# Substitutions in a minibinder against a DUF1735 domain-containing protein

The target is a DUF1735 domain-containing protein from Xanthomonadaceae.

Target sequence, possibly a single domain: MFLDAKNEFSTAQTIATANSTNVIDLTPLKAAARDVGVGQPVYLVLTTPTAMAGSSPTLTVALQTDDNAAFSSAATLFTSAALTPADFAKGPIVIPLPSGAEKYLRLSYTAGGTVSAGTVTAGLSLDAQRWKAYPRNYVA

Starting minibinder sequence: SHYLRRVYRLIEEAAREAGPKGADNLPYAMEMVERYGASEDQLELVLRPMSRAPLRRLARWVRRRQ

Computed backbone of the complex, before any changes:
């Protein structure tokens, strides 16, 4: 449900302590957001196509930004709670992209407890209306 | 408004459970409330890892907007 493959941080990435497999260059996405209107937000969307299993499994997600694609001076825009299988079972997690992003974004994942199964799909979307069909975690 | 009262209570609850160290989410939490009117479920994901002092500042900030 992302704009295109360039706007996915992770596509069914195995949940482990690691960075997202992809770095997103915000330049094309910011141009697209301008084309749909002033003030149109960009959303971070997180799902687990394969649910986490294990002993008290959690996923903490930090959104990092840098002007350098190597993330040599990464700044963290926010850090999530330690997300549980129950958090993802409510539906996709959809939150607005914070202000202050530089040219590049990535996610930094921290796995908690013991994670024996689970994958994460994460990306950026302009289509908040498609995600409104999911209960609970969505506000217009 | 009803929204800001519910958000205030949510922040106060998080602050009571918070420790002295936590994620630096204060600017983002303010943006979620002010710009996006984020749901309580969305806010909780960002508030839960925050430390007590910035949560207390956020609560005062929300209260002044009522």

All structures and binding outcomes described here are computed predictions, not measurements.

## A14Y/P49G

A14Y/P49G leaves predicted affinity about the same. Binder position 14, in helix 1, makes no stable contact with the target as either alanine or tyrosine. Binder P49, in the loop after helix 3, rests against target S80 and A81, whereas glycine only grazes A81. The proline's packing therefore seems dispensable, at least alongside A14Y. The starting design remains the parent sequence.

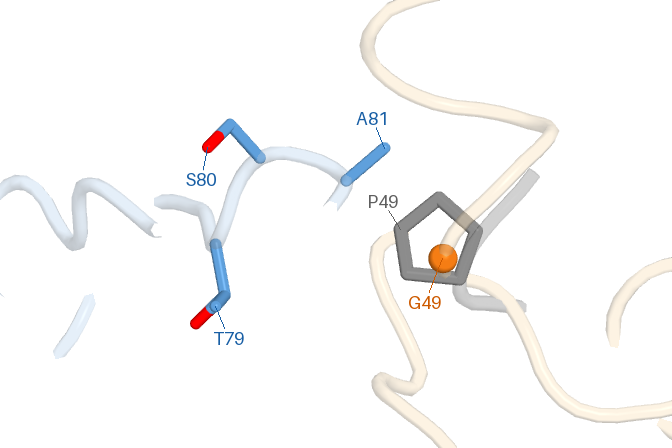
P49G beside target T79, S80 and A81, with the old side chain in gray, the new one in orange and target residues in blue. Only one of the repeated predictions is pictured each time, with dashes for its possible hydrogen bonds; the discussion ignores those that don't recur across predictions.

## S39G/R48D

S39G/R48D scores far below the parent sequence. Binder S39 is a loop residue without a lasting target contact, while R48, in helix 3, lies against target A81 and forms a salt bridge with D87. The variant cannot be placed reliably on the target. Aspartate would bring a negative charge toward D87, a plausible penalty, although glycine could also loosen the binder's loop.

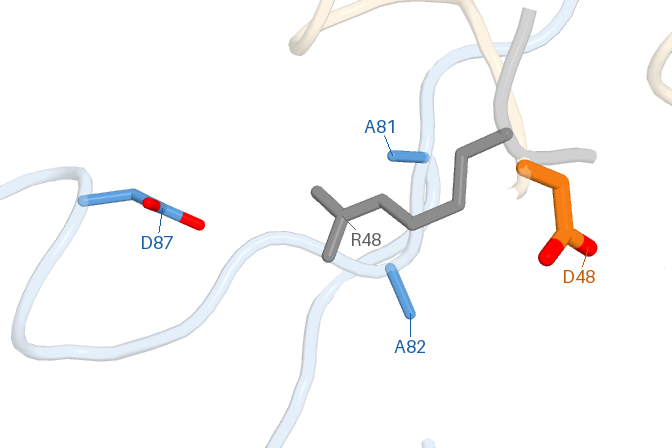
R48D with target A81, A82 and D87.

## Y28F/R48H

The predicted effect of Y28F/R48H is strongly negative. Binder Y28, in helix 2, nestles among target F78, I95, P96 and P98 and hydrogen-bonds to the P96 backbone. Phenylalanine keeps the ring but lacks the hydroxyl for that bond. Histidine at binder position 48 is shorter than arginine and mostly uncharged. No dependable binding geometry emerges, and this pair alone cannot show which substitution matters.

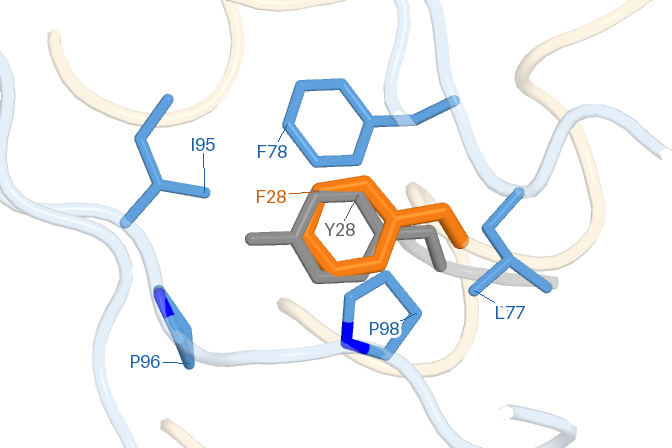
Y28F among target L77, F78, I95, P96 and P98.

## N25D/Y28F

N25D/Y28F is predicted to weaken binding greatly. Binder N25, in helix 2, touches target F78 and hydrogen-bonds to the T79 backbone. Aspartate has a similar shape but lacks the amide donor, and phenylalanine again removes the hydroxyl of binder Y28. The variant's placement is uncertain, so the loss of bonds to the target backbone is a likely explanation rather than an established one.

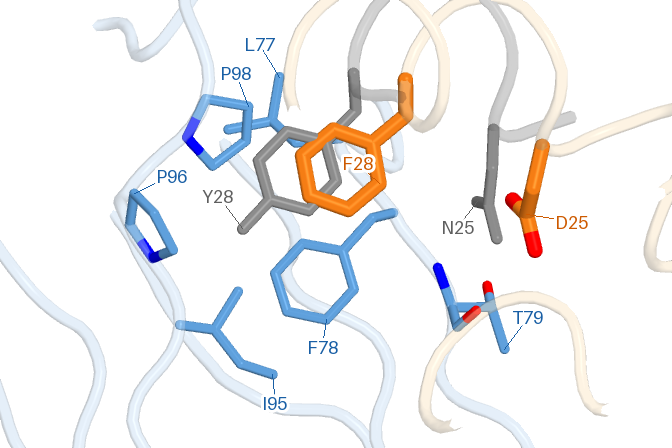
N25D and Y28F near target F78, T79, I95, P96 and P98.

## N25T/A38V

Predicted affinity is much lower with N25T/A38V, and the complex has no well-defined arrangement. Threonine is polar, but it is shorter than asparagine and branches next to the backbone, so it may not reach target T79 as binder N25 does. Binder A38, in a loop, has no regular partner on the target, though a bulkier valine could disturb the binder's own fold.

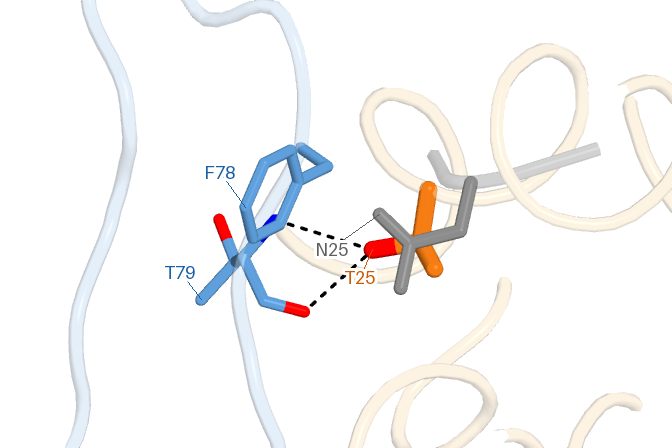
N25T next to target F78 and T79.

## E31A/L45I

E31A/L45I has a large negative predicted effect. Binder E31, in helix 2, hydrogen-bonds to both the side chain and the backbone of target S99; alanine gives up these bonds and touches P96 instead. In helix 3, binder I45 keeps leucine's contacts with target L83 and I93 and its backbone hydrogen bond to A81.

The binder also moves. Its Y36 meets target Y43 and its D41 forms a salt bridge with target K90, while its Q42 lets go of target V94 and I95. Since position 45 retains its partners, E31A is the likelier cause.

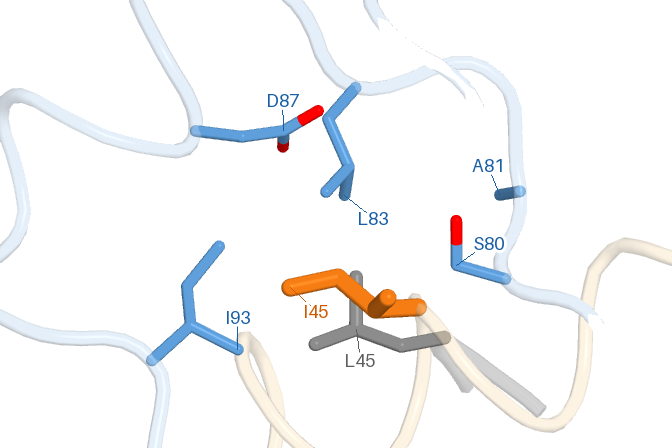
L45I with target S80, A81, L83, D87 and I93.

## L45F/R48Y

L45F/R48Y scores far below the parent sequence. Both substitutions put aromatic rings on helix 3. Phenylalanine may be too bulky where binder L45 meets target L83 and I93, and tyrosine cannot reproduce the charge pairing of binder R48 with target D87. With no trustworthy model of the bound variant, neither explanation can be singled out.

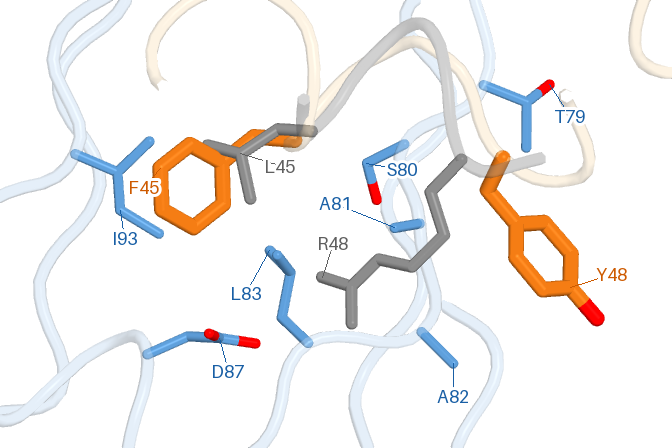
L45F and R48Y near target A81, L83, D87 and I93.

## R48K/P49L

R48K/P49L is predicted to weaken binding sharply, leaving the binder without a settled position. Lysine keeps the charge that faces target D87, but has less reach and fewer hydrogen-bond donors than arginine. Leucine replaces the rigid proline beside target S80 and A81 with a larger side chain. Keeping a positive charge at binder position 48 is evidently not enough in this combination.

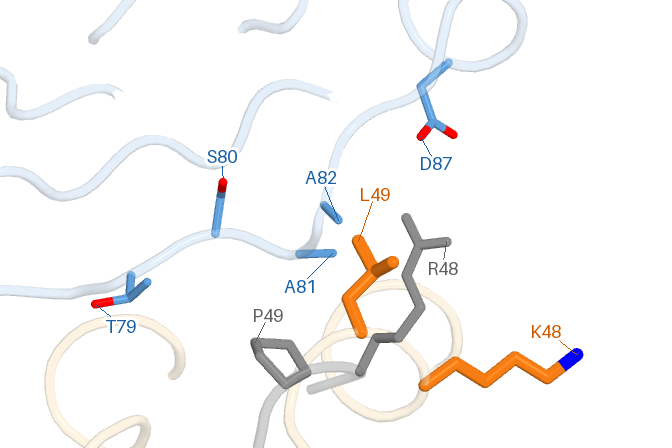
R48K and P49L laid onto the parent's pose, with target S80, A81, A82 and D87.

## Y36R/R48V

With Y36R/R48V, predicted affinity is far lower. Binder Y36, in helix 2, leans on target P41 and P96. Proline rings are good partners for an aromatic face, and a flexible, charged arginine may suit them less well. Valine at binder position 48 cannot form a salt bridge with target D87. Either change could contribute, but the variant's own contacts are unresolved.

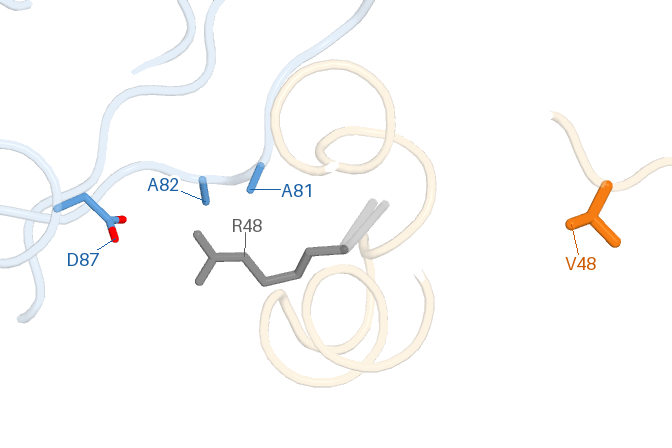
R48V superimposed on the parent's pose, beside target A81, A82 and D87.

## D24W/L45I

The predicted effect of D24W/L45I is strongly negative, and no reliable complex results. Binder D24, in the loop before helix 2, has no persistent target contact, so the parent's contacts offer little explanation. Isoleucine preserved the interactions of binder position 45 in E31A/L45I. That casts suspicion on the large tryptophan, which might distort the loop.

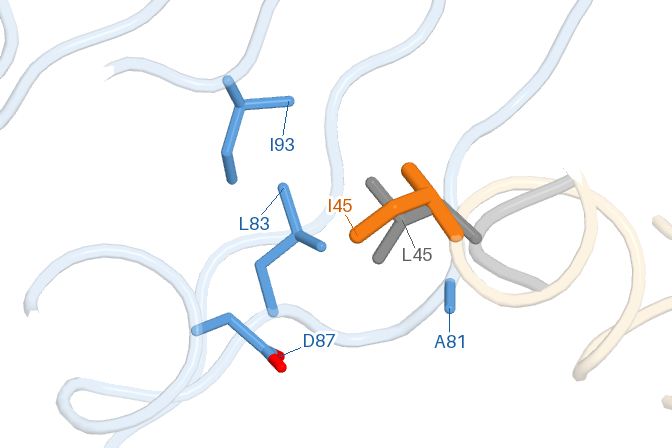
L45I alongside target A81, L83, D87 and I93.

## D24L/Q42I

D24L/Q42I scores far below the parent sequence. Binder Q42, in helix 3, hydrogen-bonds to the backbone of target V94 and touches I95. Isoleucine cannot make that bond and contacts target P96, while binder L24 reaches target T76.

As the binder shifts, its M32 gains target P98 and its R35 bonds to the target L97 backbone, but its Y28 and Y36 lose packing against target P96 and P41, respectively. The new nonpolar contacts apparently do not make up for the original arrangement.

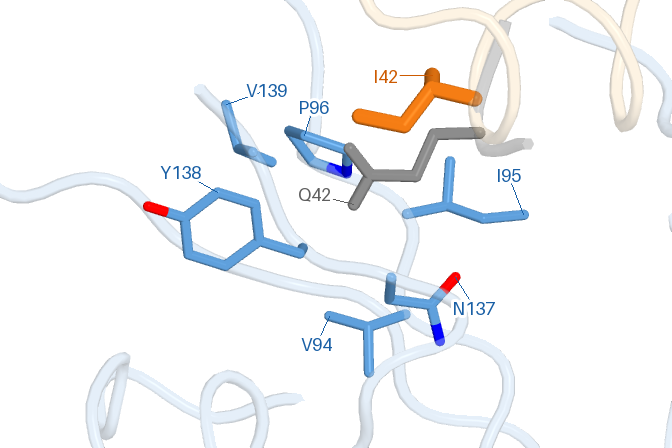
Q42I with target V94, I95, P96 and Y138.

## P54D/R60E

P54D/R60E is predicted to strengthen binding. Both positions lie in binder helix 4, and neither holds a target contact before or after, so contacts do not explain the gain. The pair reduces the binder's net positive charge and might ease repulsion within this arginine-rich helix. Both substitutions are carried forward in the new parent sequence.

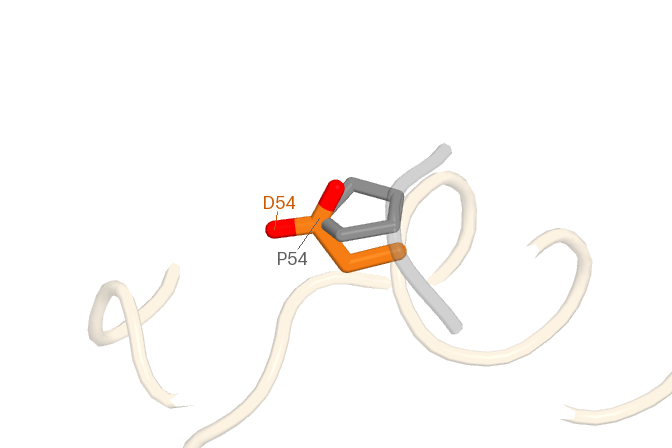
P54D, with no target residue close enough to be drawn.

## M32Y/G37K

Predicted affinity for M32Y/G37K is much lower than for the updated parent sequence. In helix 2, binder M32 contacts target P96, and tyrosine touches both I95 and P96. The lysine in the following loop only brushes target V139, while binder Q42 loses its packing against I95. The ring may crowd Q42, or the loop may need glycine's flexibility.

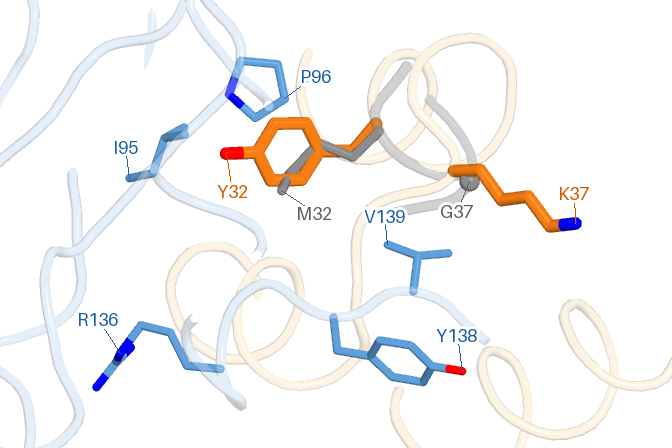
M32Y and G37K near target I95, P96, R136, Y138 and V139.

## Y3I/E31D

Y3I/E31D has a large negative predicted effect. Binder D31 keeps the hydrogen bonds to target S99 but loses glutamate's packing against it. The binder moves, and its Q42 separates from target I95. The shorter aspartate may preserve those bonds only by pulling the binder out of position. Binder position 3, in helix 1, does not engage the target in either form, but could affect the fold.

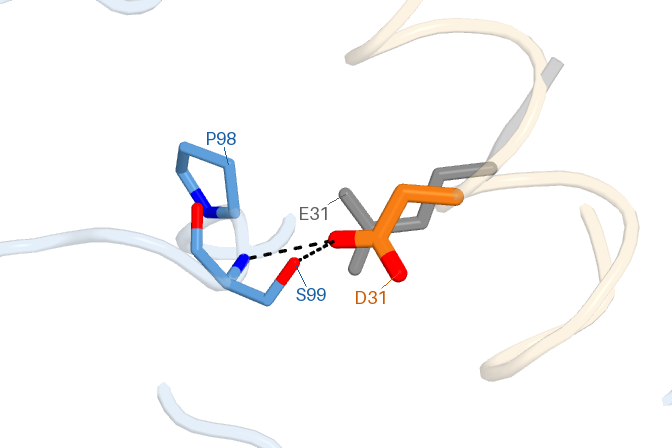
E31D beside target P98 and S99.

## R35M/R48H

R35M/R48H scores about level with the parent sequence and is not carried forward. Binder position 35, in helix 2, exchanges a glancing contact with target S99 for one with Y138. Binder H48 stays against target A81 but loses the D87 salt bridge, and a shift takes binder L45 from target I93 to L83.

The salt bridge is thus dispensable in this background. That suggests Y28F was the costly half of Y28F/R48H, although the parent sequences differ.

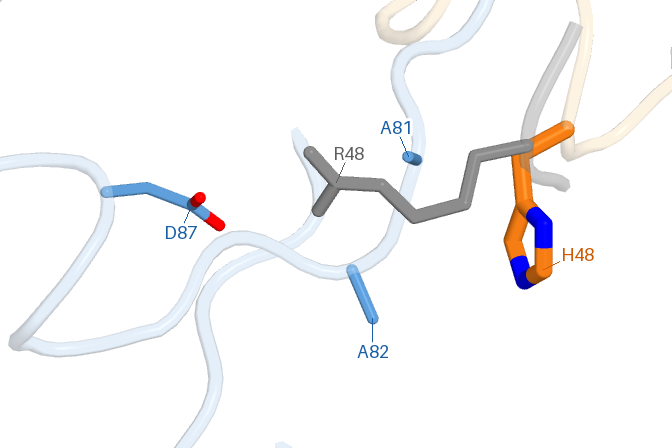
R48H with target A81, A82 and D87.

## E34D/L45I

The predicted effect of E34D/L45I is positive. In the current parent sequence, binder L45 rests only on target I93. Isoleucine contacts S80, L83 and I93, and its backbone hydrogen-bonds to that of target A81. Binder position 34, in helix 2, has no stable target contact either way, and binder Y36 loses its contact with target P41.

Isoleucine's branched shape may seat helix 3 better here, though E34D could contribute. L45I also appeared in two much poorer variants, which shows how a companion substitution or the background can change the result. E34D/L45I joins the parent sequence.

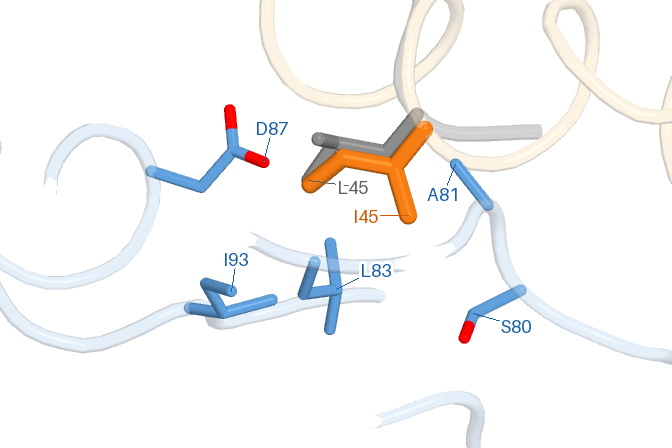
L45I among target S80, A81, L83, D87 and I93.

## A29V/V46F

Predicted affinity is higher with A29V/V46F. Binder V46, in helix 3, makes no sustained target contact, whereas phenylalanine reaches F78, T79, S80 and I95. The ring plausibly fills space over a largely nonpolar patch that valine is too short to cover. Meanwhile, binder N25 and M32 lose packing against target F78 and I95, respectively, both of which the ring now touches.

Binder position 29, in helix 2, stays out of the interface, though valine might help internal packing. Both substitutions enter the parent sequence.

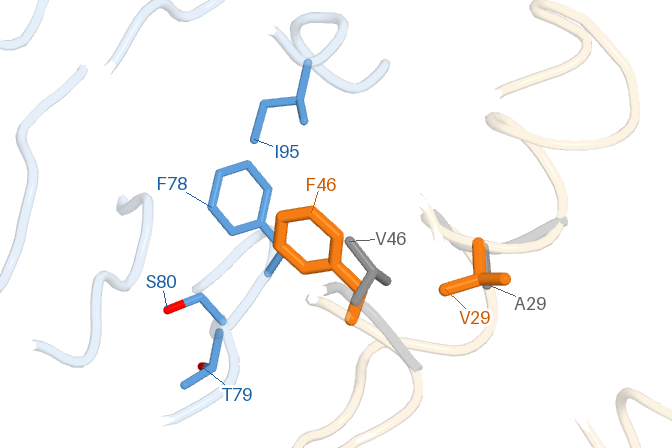
A29V and V46F with target F78, T79, S80 and I95.

## E31K/Y36W

E31K/Y36W is predicted to weaken binding greatly. Lysine at binder position 31 still hydrogen-bonds to the target S99 side chain, but loses the bond to its backbone and the packing against P98 and S99. Tryptophan at binder position 36 keeps target P96 and trades P41 for P98, while binder Q42 loses target I95. The charge reversal, the larger ring or both may spoil the fit of helix 2.

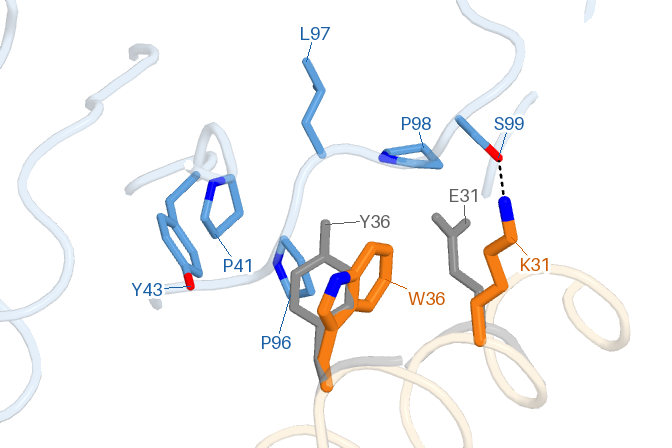
E31K and Y36W near target P41, Y43, P96, P98 and S99.

## D24E/Q42R

D24E/Q42R scores far below the parent sequence. Arginine at binder position 42 finds no steady partner, forfeiting glutamine's bond to the target V94 backbone and its contact with I95. The binder shifts, and its A23 leaves target T79. Since D24E is conservative and neither acid engages the target, Q42R is the more probable cause.

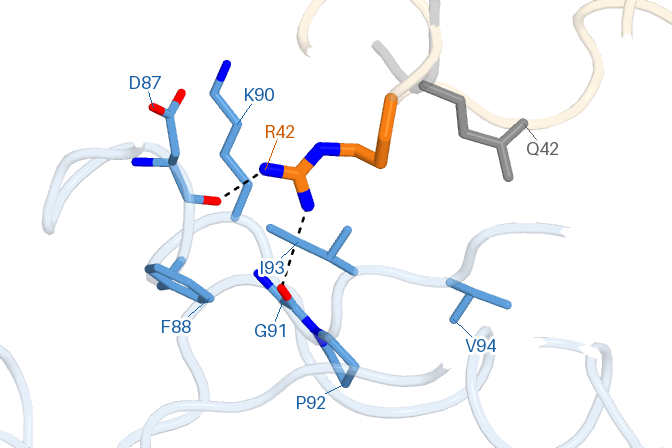
Q42R with target K90, G91, P92, I93 and V94.

## The final design: A29V/E34D/L45I/V46F/P54D/R60E

The best design combines the three retained pairs. Its predicted affinity is far higher than that of the starting design, and its interface is modelled with confidence.

Final sequence: SHYLRRVYRLIEEAAREAGPKGADNLPYVMEMVDRYGASEDQLEIFLRPMSRADLRRLAEWVRRRQ

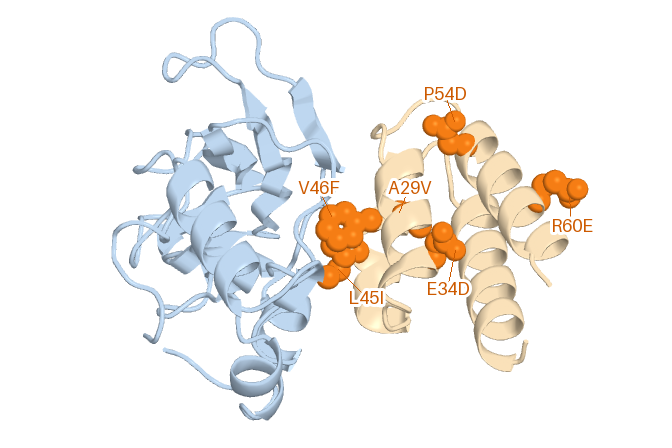
The final complex, with the target in pale blue, the binder in pale orange and side chains that differ from the start as orange spheres.

## What this target wants from a binder

The predictions favor nonpolar packing over target F78, L83, I93, I95 and P96, combined with hydrogen bonds to exposed target backbone. Because all substitutions came in pairs, preferences at single positions are inferences.

On binder helix 2, the favored residues are an amide at N25 for the target T79 backbone, a ring with a hydroxyl at Y28 for target F78, P98 and the P96 backbone, and a full-length glutamate at E31 for target S99. The binder's flexible M32 and aromatic Y36 cover target P96, with Y36 also reaching target P41.

On helix 3, the predictions favor the Q42 amide for the target V94 backbone, a branched I45 against target L83 and I93, and an aromatic F46 between target F78 and I95. Binder R48 pairs with target D87 and is a reasonable default, although histidine is tolerated alongside R35M. Away from the interface, the acidic pair D54 and E60 is favored for reasons the contacts do not reveal.

The changes to avoid are those that remove or reposition the hydrogen-bonding groups at binder positions 25, 28, 31 and 42. Every variant that alters one of them has much lower predicted affinity, even when the substitution looks conservative or new contacts appear elsewhere.